# A minibinder and its variants against the meprin A MATH domain

The starting design is a 91-residue minibinder that rests its second and third helices, and the loop between them, on the MATH domain of rat meprin A subunit alpha. All structures and outcomes here are computed predictions, untested by experiment.

Target: GVWTIRNISQVLENTVKGDRLVSPRFYNSEGYGFGVTLYPNGRITSNSGYLGLAFHLYSGDNDVILEWPVENRQAIMTILDQEPDARNRMSLSLMFTTSKYQTSSAINGSVIWDRPTKVGVYDKDCDCFRSIDWGWGQAISHQMLMRRNFLKDDTLIIFVDF

Starting design: MTDEETYEEAVKRRKAFKKFAKEVIKANPGAKELVEDLVIFVNYAVDQAEDIYYDLAQSGDFGGSKSELLANALWLVENFEAILNRIMEAA

This is the structural model for those sequences.
């Protein structure tokens, strides 16, 4: 999926630590719903000066026929360097693989990648359930974000593949 | 690879990358700015690996294991190496 965030300078100026933006729901070829969360000014104090970026599952129409918890599926989140020549892009990518051993105390030790209707929370914007986030509090520093063409036309572009 | 091996590999690759970058600039002076950007990004990736490896506060994260975070840092270095190699081959 592709998430385009316009007016990013205003987003950076008007958000504080802990504020987040949540992407639309995307579907992969298997039918799993997923998305990403952006923290423009970091999630916690130690993330000061960074974008935070995390992955989550969304509940979806295909969940009854899918395998749960999600096991051994790769997620890749990319902050795009919008350099016109794709061969010269210095995009920053963050990748992990889902595992049944990825648990969280926030859901009483349950597997994060179980059905979002079971282990997640309701999200009114999609009228669906969203898992807790899994990702990086320091995905890219603001200093590095200002280099190259990450913020071309005041727009940040995030790819997420699952 | 162990976390220590992954971190040490990233540091080793940064050193080799910087040495090779000088040769690429000599061979292709028109690519100097692009190669200098690559060096900046390799330095950034390895600095992040150092923070991750030593559990420094600024590497705070809410998901990925230390091993996954280190592997990501090394993977970024490898991606930048591929760009540098392509620039040298085009020279």

Helix 2 covers target Met90 and Met144, and its Asp37 forms a salt bridge with target Arg148. The loop sets Phe62 against target Tyr39 and Trp136, while helix 3 follows the target strand from Leu92 to Met95. Each mutant is made from the best design so far, called the parent.

## Tyr44Ser

Tyr44, on helix 2, touches target Ser141 and Met144 and hydrogen-bonds to the Ser141 backbone. Tyr44Ser is predicted to leave the binder holding the target far less tightly. No reliable pose emerges; serine is probably too short to replace either the ring's packing or its hydrogen bond.

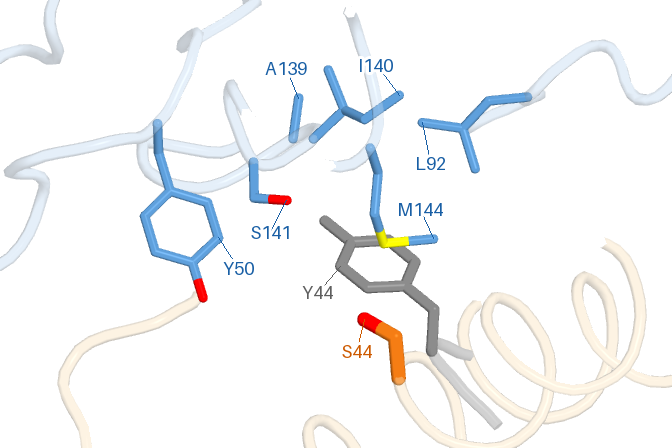
Tyr44Ser near target Ser141 and Met144, with the old side chain gray, the new one orange and target residues blue. Throughout, dashed lines are the polar contacts of just the one model drawn; the text follows the consensus of the predictions, so the two can differ.

## Phe62Glu+Arg86Gln

Phe62 nestles among target Tyr39, Ala54 and Trp136, while Arg86 on helix 3 hydrogen-bonds to target Asn88 and the Arg87 backbone. With the parent as baseline, the pair sharply lowers predicted affinity. The binder's placement becomes uncertain. Putting a carboxylate in an aromatic site is a plausible cause, though neither change is tested alone.

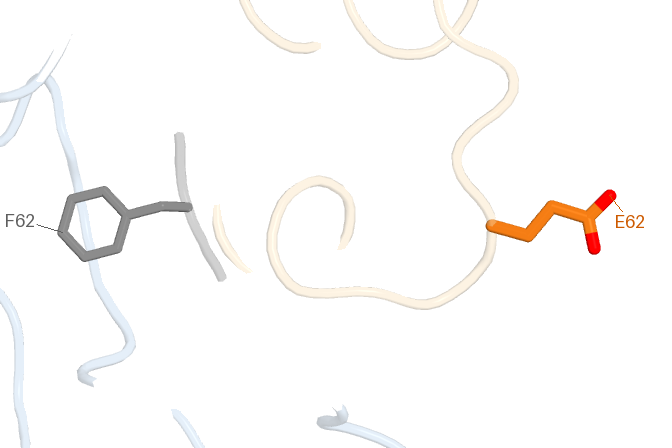
Phe62Glu, with the old binder superimposed on the new pose.

## Phe41Val+Glu68Asn

Phe41, on helix 2, reaches target Met90, Leu92, Met144 and Phe150; Glu68, on helix 3, only grazes the target. Predicted binding goes down. Val41 retains just target Met90, while Asn68 meets target Phe96 and Trp136. Valine may underfill the hydrophobic patch, but the two effects cannot be separated.

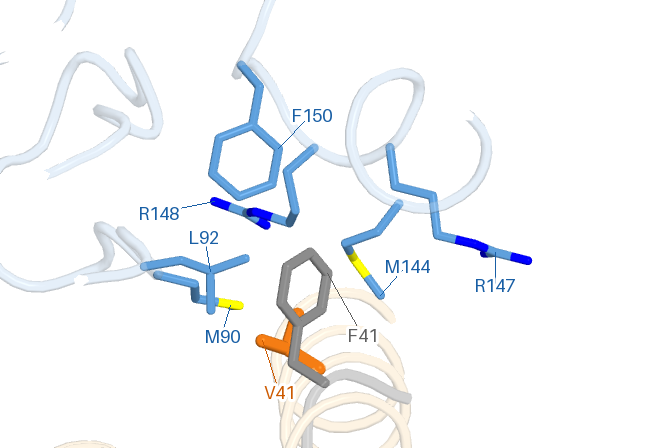
Phe41Val facing target Met90, Leu92, Met144 and Phe150.

## Ala57Lys+Gly63Ile

In the loop, the Ala57 backbone hydrogen-bonds to target Ser46, and Gly63 brushes target Trp134 and Gly135. The computed effect is strongly unfavorable for binding. Ile63 packs against both those residues, but the Ser46 bond disappears and binder Phe62 loses target Arg43 and Ala54. The larger side chains may distort the loop.

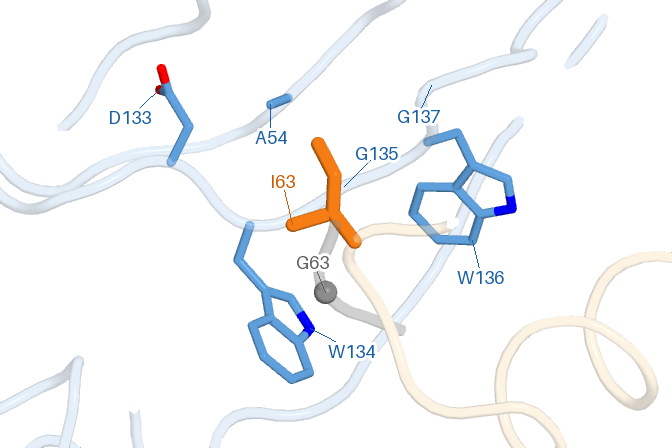
Gly63Ile beside target Trp134, Gly135 and Trp136.

## Gln48Met

Gln48, on helix 2, hydrogen-bonds to target Tyr50. The mutant is predicted to bind about as strongly as the parent and is not kept. Met48 finds no lasting partner, so the bond appears dispensable, or is offset by new contacts from binder Gln58.

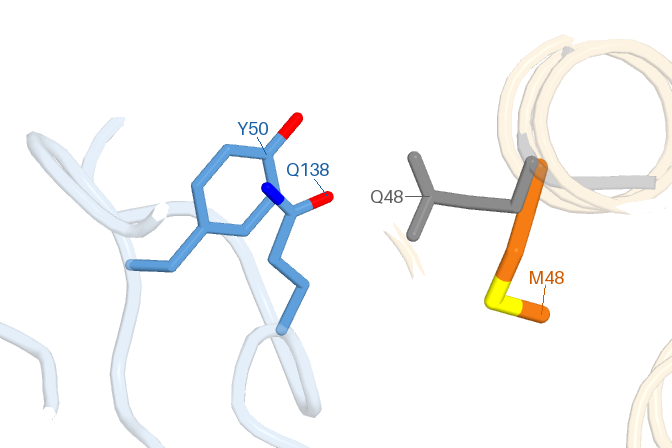
Gln48Met near target Tyr50 and Gln138.

## Leu38Tyr

Leu38, on helix 2, leans on target Met90. Upon Leu38Tyr, the modelled complex forms far less readily. Tyrosine adds a hydrogen bond to the target Asn88 backbone, but binder Leu34 loses target Met90 and binder Arg86 loses its bond to Asn88. The ring seems to crowd its neighbors.

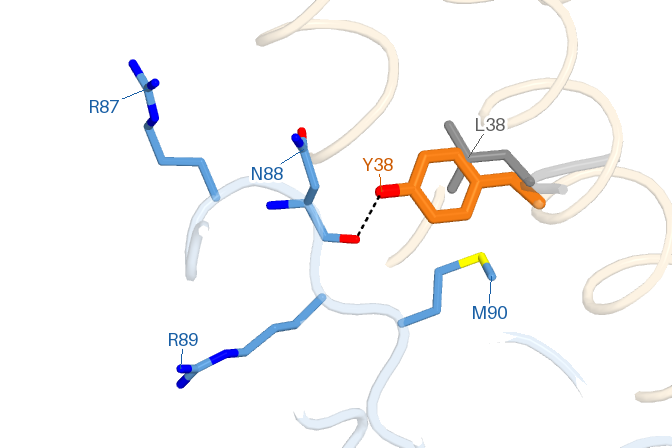
Leu38Tyr beside target Asn88 and Met90.

## Phe80Leu

Phe80 meets target Met90 from helix 3. Phe80Leu is expected to leave binding about as tight, and the parent stands. Leucine keeps that contact, suggesting that an aromatic ring is unnecessary here.

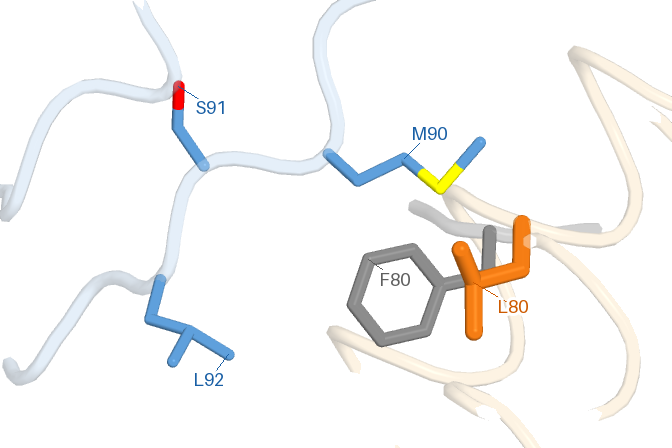
Phe80Leu near target Met90, Ser91 and Leu92.

## Trp75Gln

Trp75, on helix 3, lies across target Ile76, Ser93 and Met95. Relative to the parent, Trp75Gln slightly raises predicted affinity and is carried forward. Glutamine touches only Met95, while a backbone hydrogen bond appears between binder Gly64 and target Gly135. Removing bulk may let the loop settle, although the local contacts do not explain the gain.

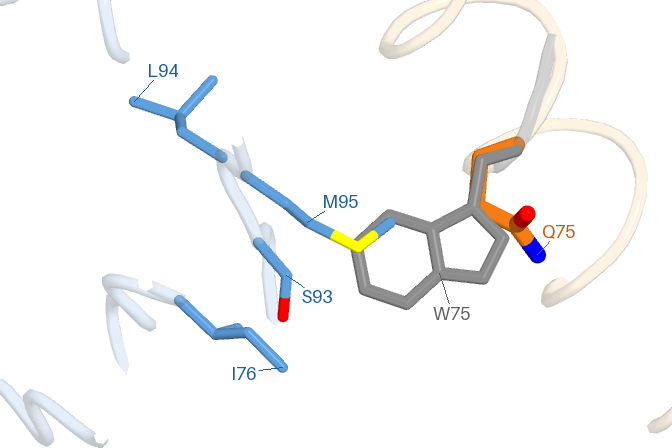
Trp75Gln facing target Ile76, Ser93 and Met95.

## Tyr44Val+Arg86Ser

Tyr44 and Arg86 hydrogen-bond to the target backbone at Ser141 and Arg87, respectively. With both replaced, predicted binding goes down steeply, and no dependable pose remains. Tyr44Ser suggests that losing the tyrosine could suffice; the arginine's share is unknown.

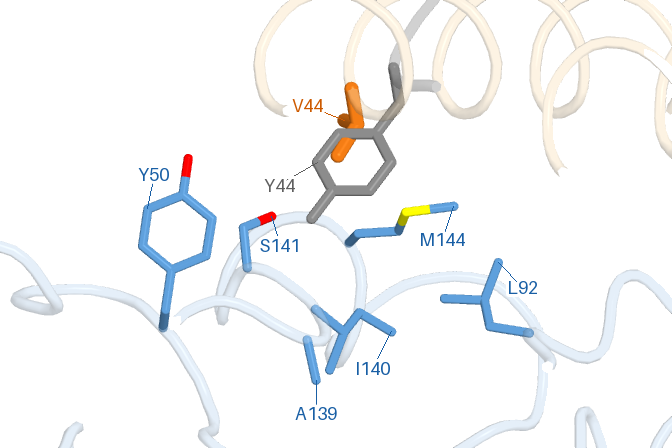
Tyr44Val near target Tyr50, Ser141 and Met144.

## Ile40Gly

Ile40, on helix 2, rests against target Met144 and Arg147. The predicted effect of Ile40Gly is highly unfavorable. Glycine hardly reaches either residue, and its flexibility may also weaken the helix that presents binder Phe41 and Tyr44.

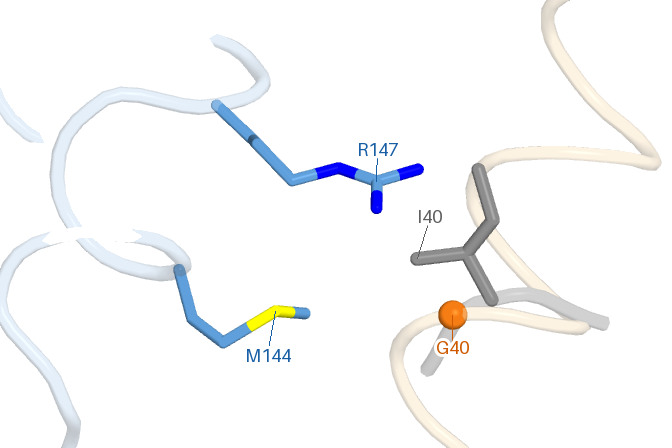
Ile40Gly beside target Met144 and Arg147.

## Gly63Asn+Ile83Leu

Gly63 skims target Trp134 and Gly135, and Ile83 on helix 3 lightly touches target Arg87, Arg89 and Met90. This mutant is computed to bind much more weakly than the parent. Asn63 hydrogen-bonds to the target backbone at Trp136 and Gly137, and Leu83 meets target Asn88, but binder Gly64 loses its backbone bond. Both replacements of Gly63 fare badly, hinting that the loop needs glycine's conformational freedom there, though each comes with a second change.

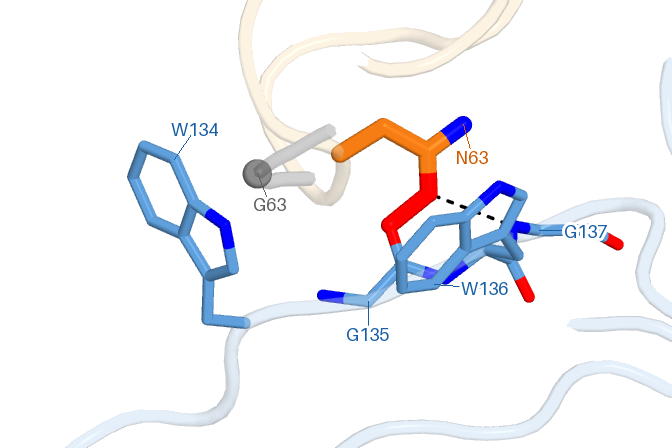
Gly63Asn along target Trp134 to Gly137.

## Phe41Met+Phe80Met

Both phenylalanines touch target Met90, and Phe41 also reaches target Met144, Arg147, Arg148 and Phe150. Upon this double change, the complex is predicted to form more readily, and the mutant becomes the parent. Both methionines keep Met90, Met41 keeps Met144, and binder Ser65 and Glu68 gain contacts with target Trp136. Long, flexible side chains may let the helices seat better while offering reach that valine lacks at position 41. Neither change can be credited alone.

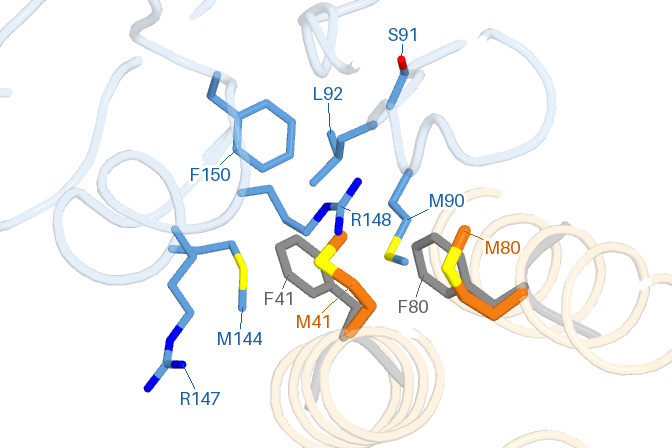
Phe41Met+Phe80Met around target Met90, Leu92 and Met144.

## Leu69Lys

Leu69, on helix 3, lies against target Trp136. Leu69Lys is predicted to leave the binder attached about as tightly and is not retained. Lysine still touches the tryptophan, its methylene groups presumably standing in for leucine.

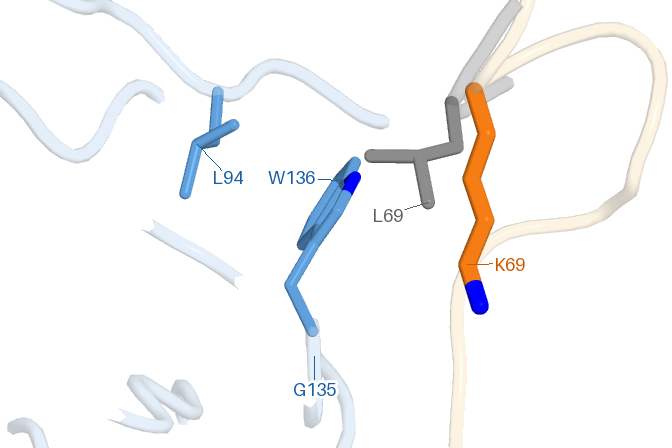
Leu69Lys near target Leu94 and Trp136.

## Asn72Leu

Asn72, on helix 3, touches target Leu94 and hydrogen-bonds to the Met95 backbone. Against the parent, Asn72Leu lowers computed affinity. Leucine contacts target Leu94 and Trp136 but cannot make that bond, which probably leaves a polar backbone group without a partner.

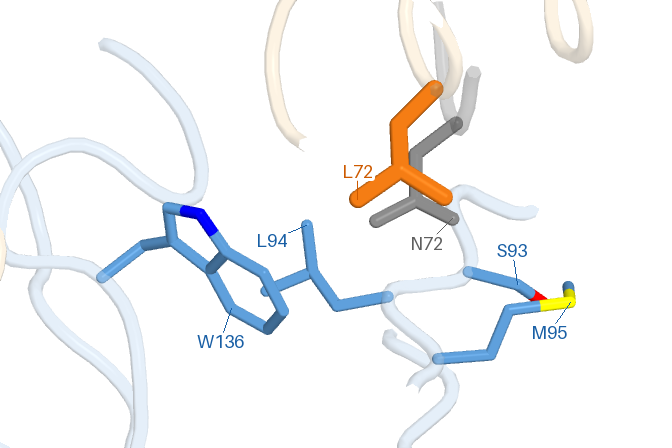
Asn72Leu beside target Leu94, Met95 and Trp136.

## Gly64Ile

Gly64, in the loop, shares a backbone hydrogen bond with target Gly135. With Gly64Ile, predicted binding goes up, and the change is kept. The bond gives way to packing against target Phe96, Trp134, Gly135 and Trp136. Isoleucine likely covers an aromatic surface that glycine leaves bare.

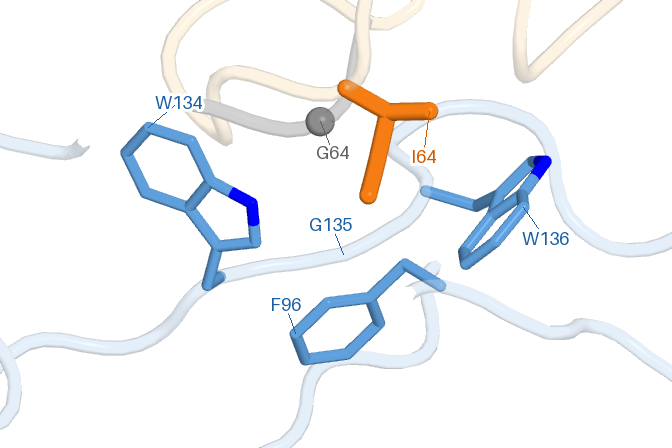
Gly64Ile among target Phe96, Trp134 and Trp136.

## Leu76Trp

Leu76, on helix 3, now makes only glancing contact with target Ser91. The mutant is expected to bind about as strongly as the parent, which remains in place. Tryptophan reaches target Leu92 and Leu94 and hydrogen-bonds to the Ser93 backbone, but binder Asp61 loses its salt bridge with target Arg43. The gains and losses may cancel.

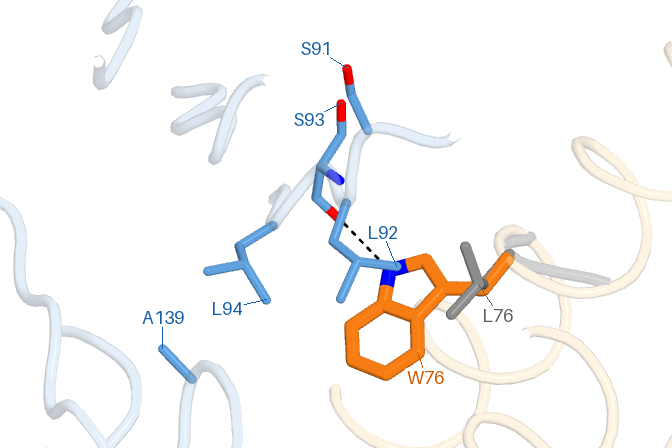
Leu76Trp along target Ser91 to Leu94.

## The final design and the target's preferences

The best design of the series carries Phe41Met+Gly64Ile+Trp75Gln+Phe80Met. It is predicted to bind far better than the start, with a confidently modelled interface.

Final design: MTDEETYEEAVKRRKAFKKFAKEVIKANPGAKELVEDLVIMVNYAVDQAEDIYYDLAQSGDFGISKSELLANALQLVENMEAILNRIMEAA

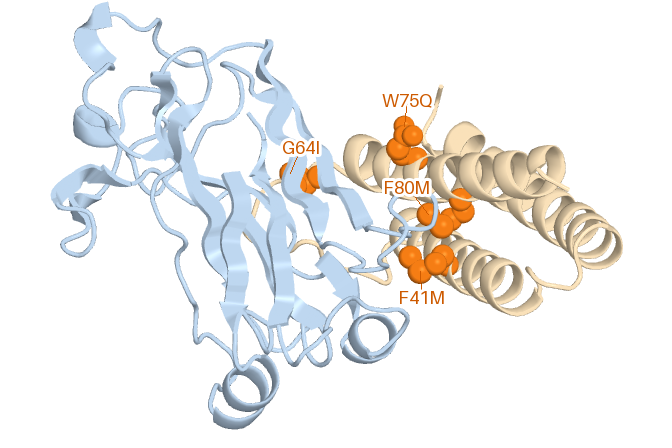
The final complex, with the target pale blue, the binder pale orange and the changed side chains as orange spheres.

The predictions favor a binder that covers two nonpolar regions. Around target Met90 and Met144, they favor aliphatic side chains at binder positions 38 and 40, the methionine pair at 41 and 80, and Tyr44, which combines packing with a hydrogen bond to the target backbone. Around target Trp134 and Trp136, they favor a loop with hydrophobic Ile64 and, less certainly, aromatic Phe62 and flexible Gly63. On helix 3, they prefer polar Asn72 to leucine and, slightly, Gln75 to tryptophan.

Binder positions 48, 69 and 76 tolerate the replacements tried. The predictions argue against shortening residues 40 and 44 or placing a bulky ring at 38, and suggest that a new contact is worth little if it unseats existing ones.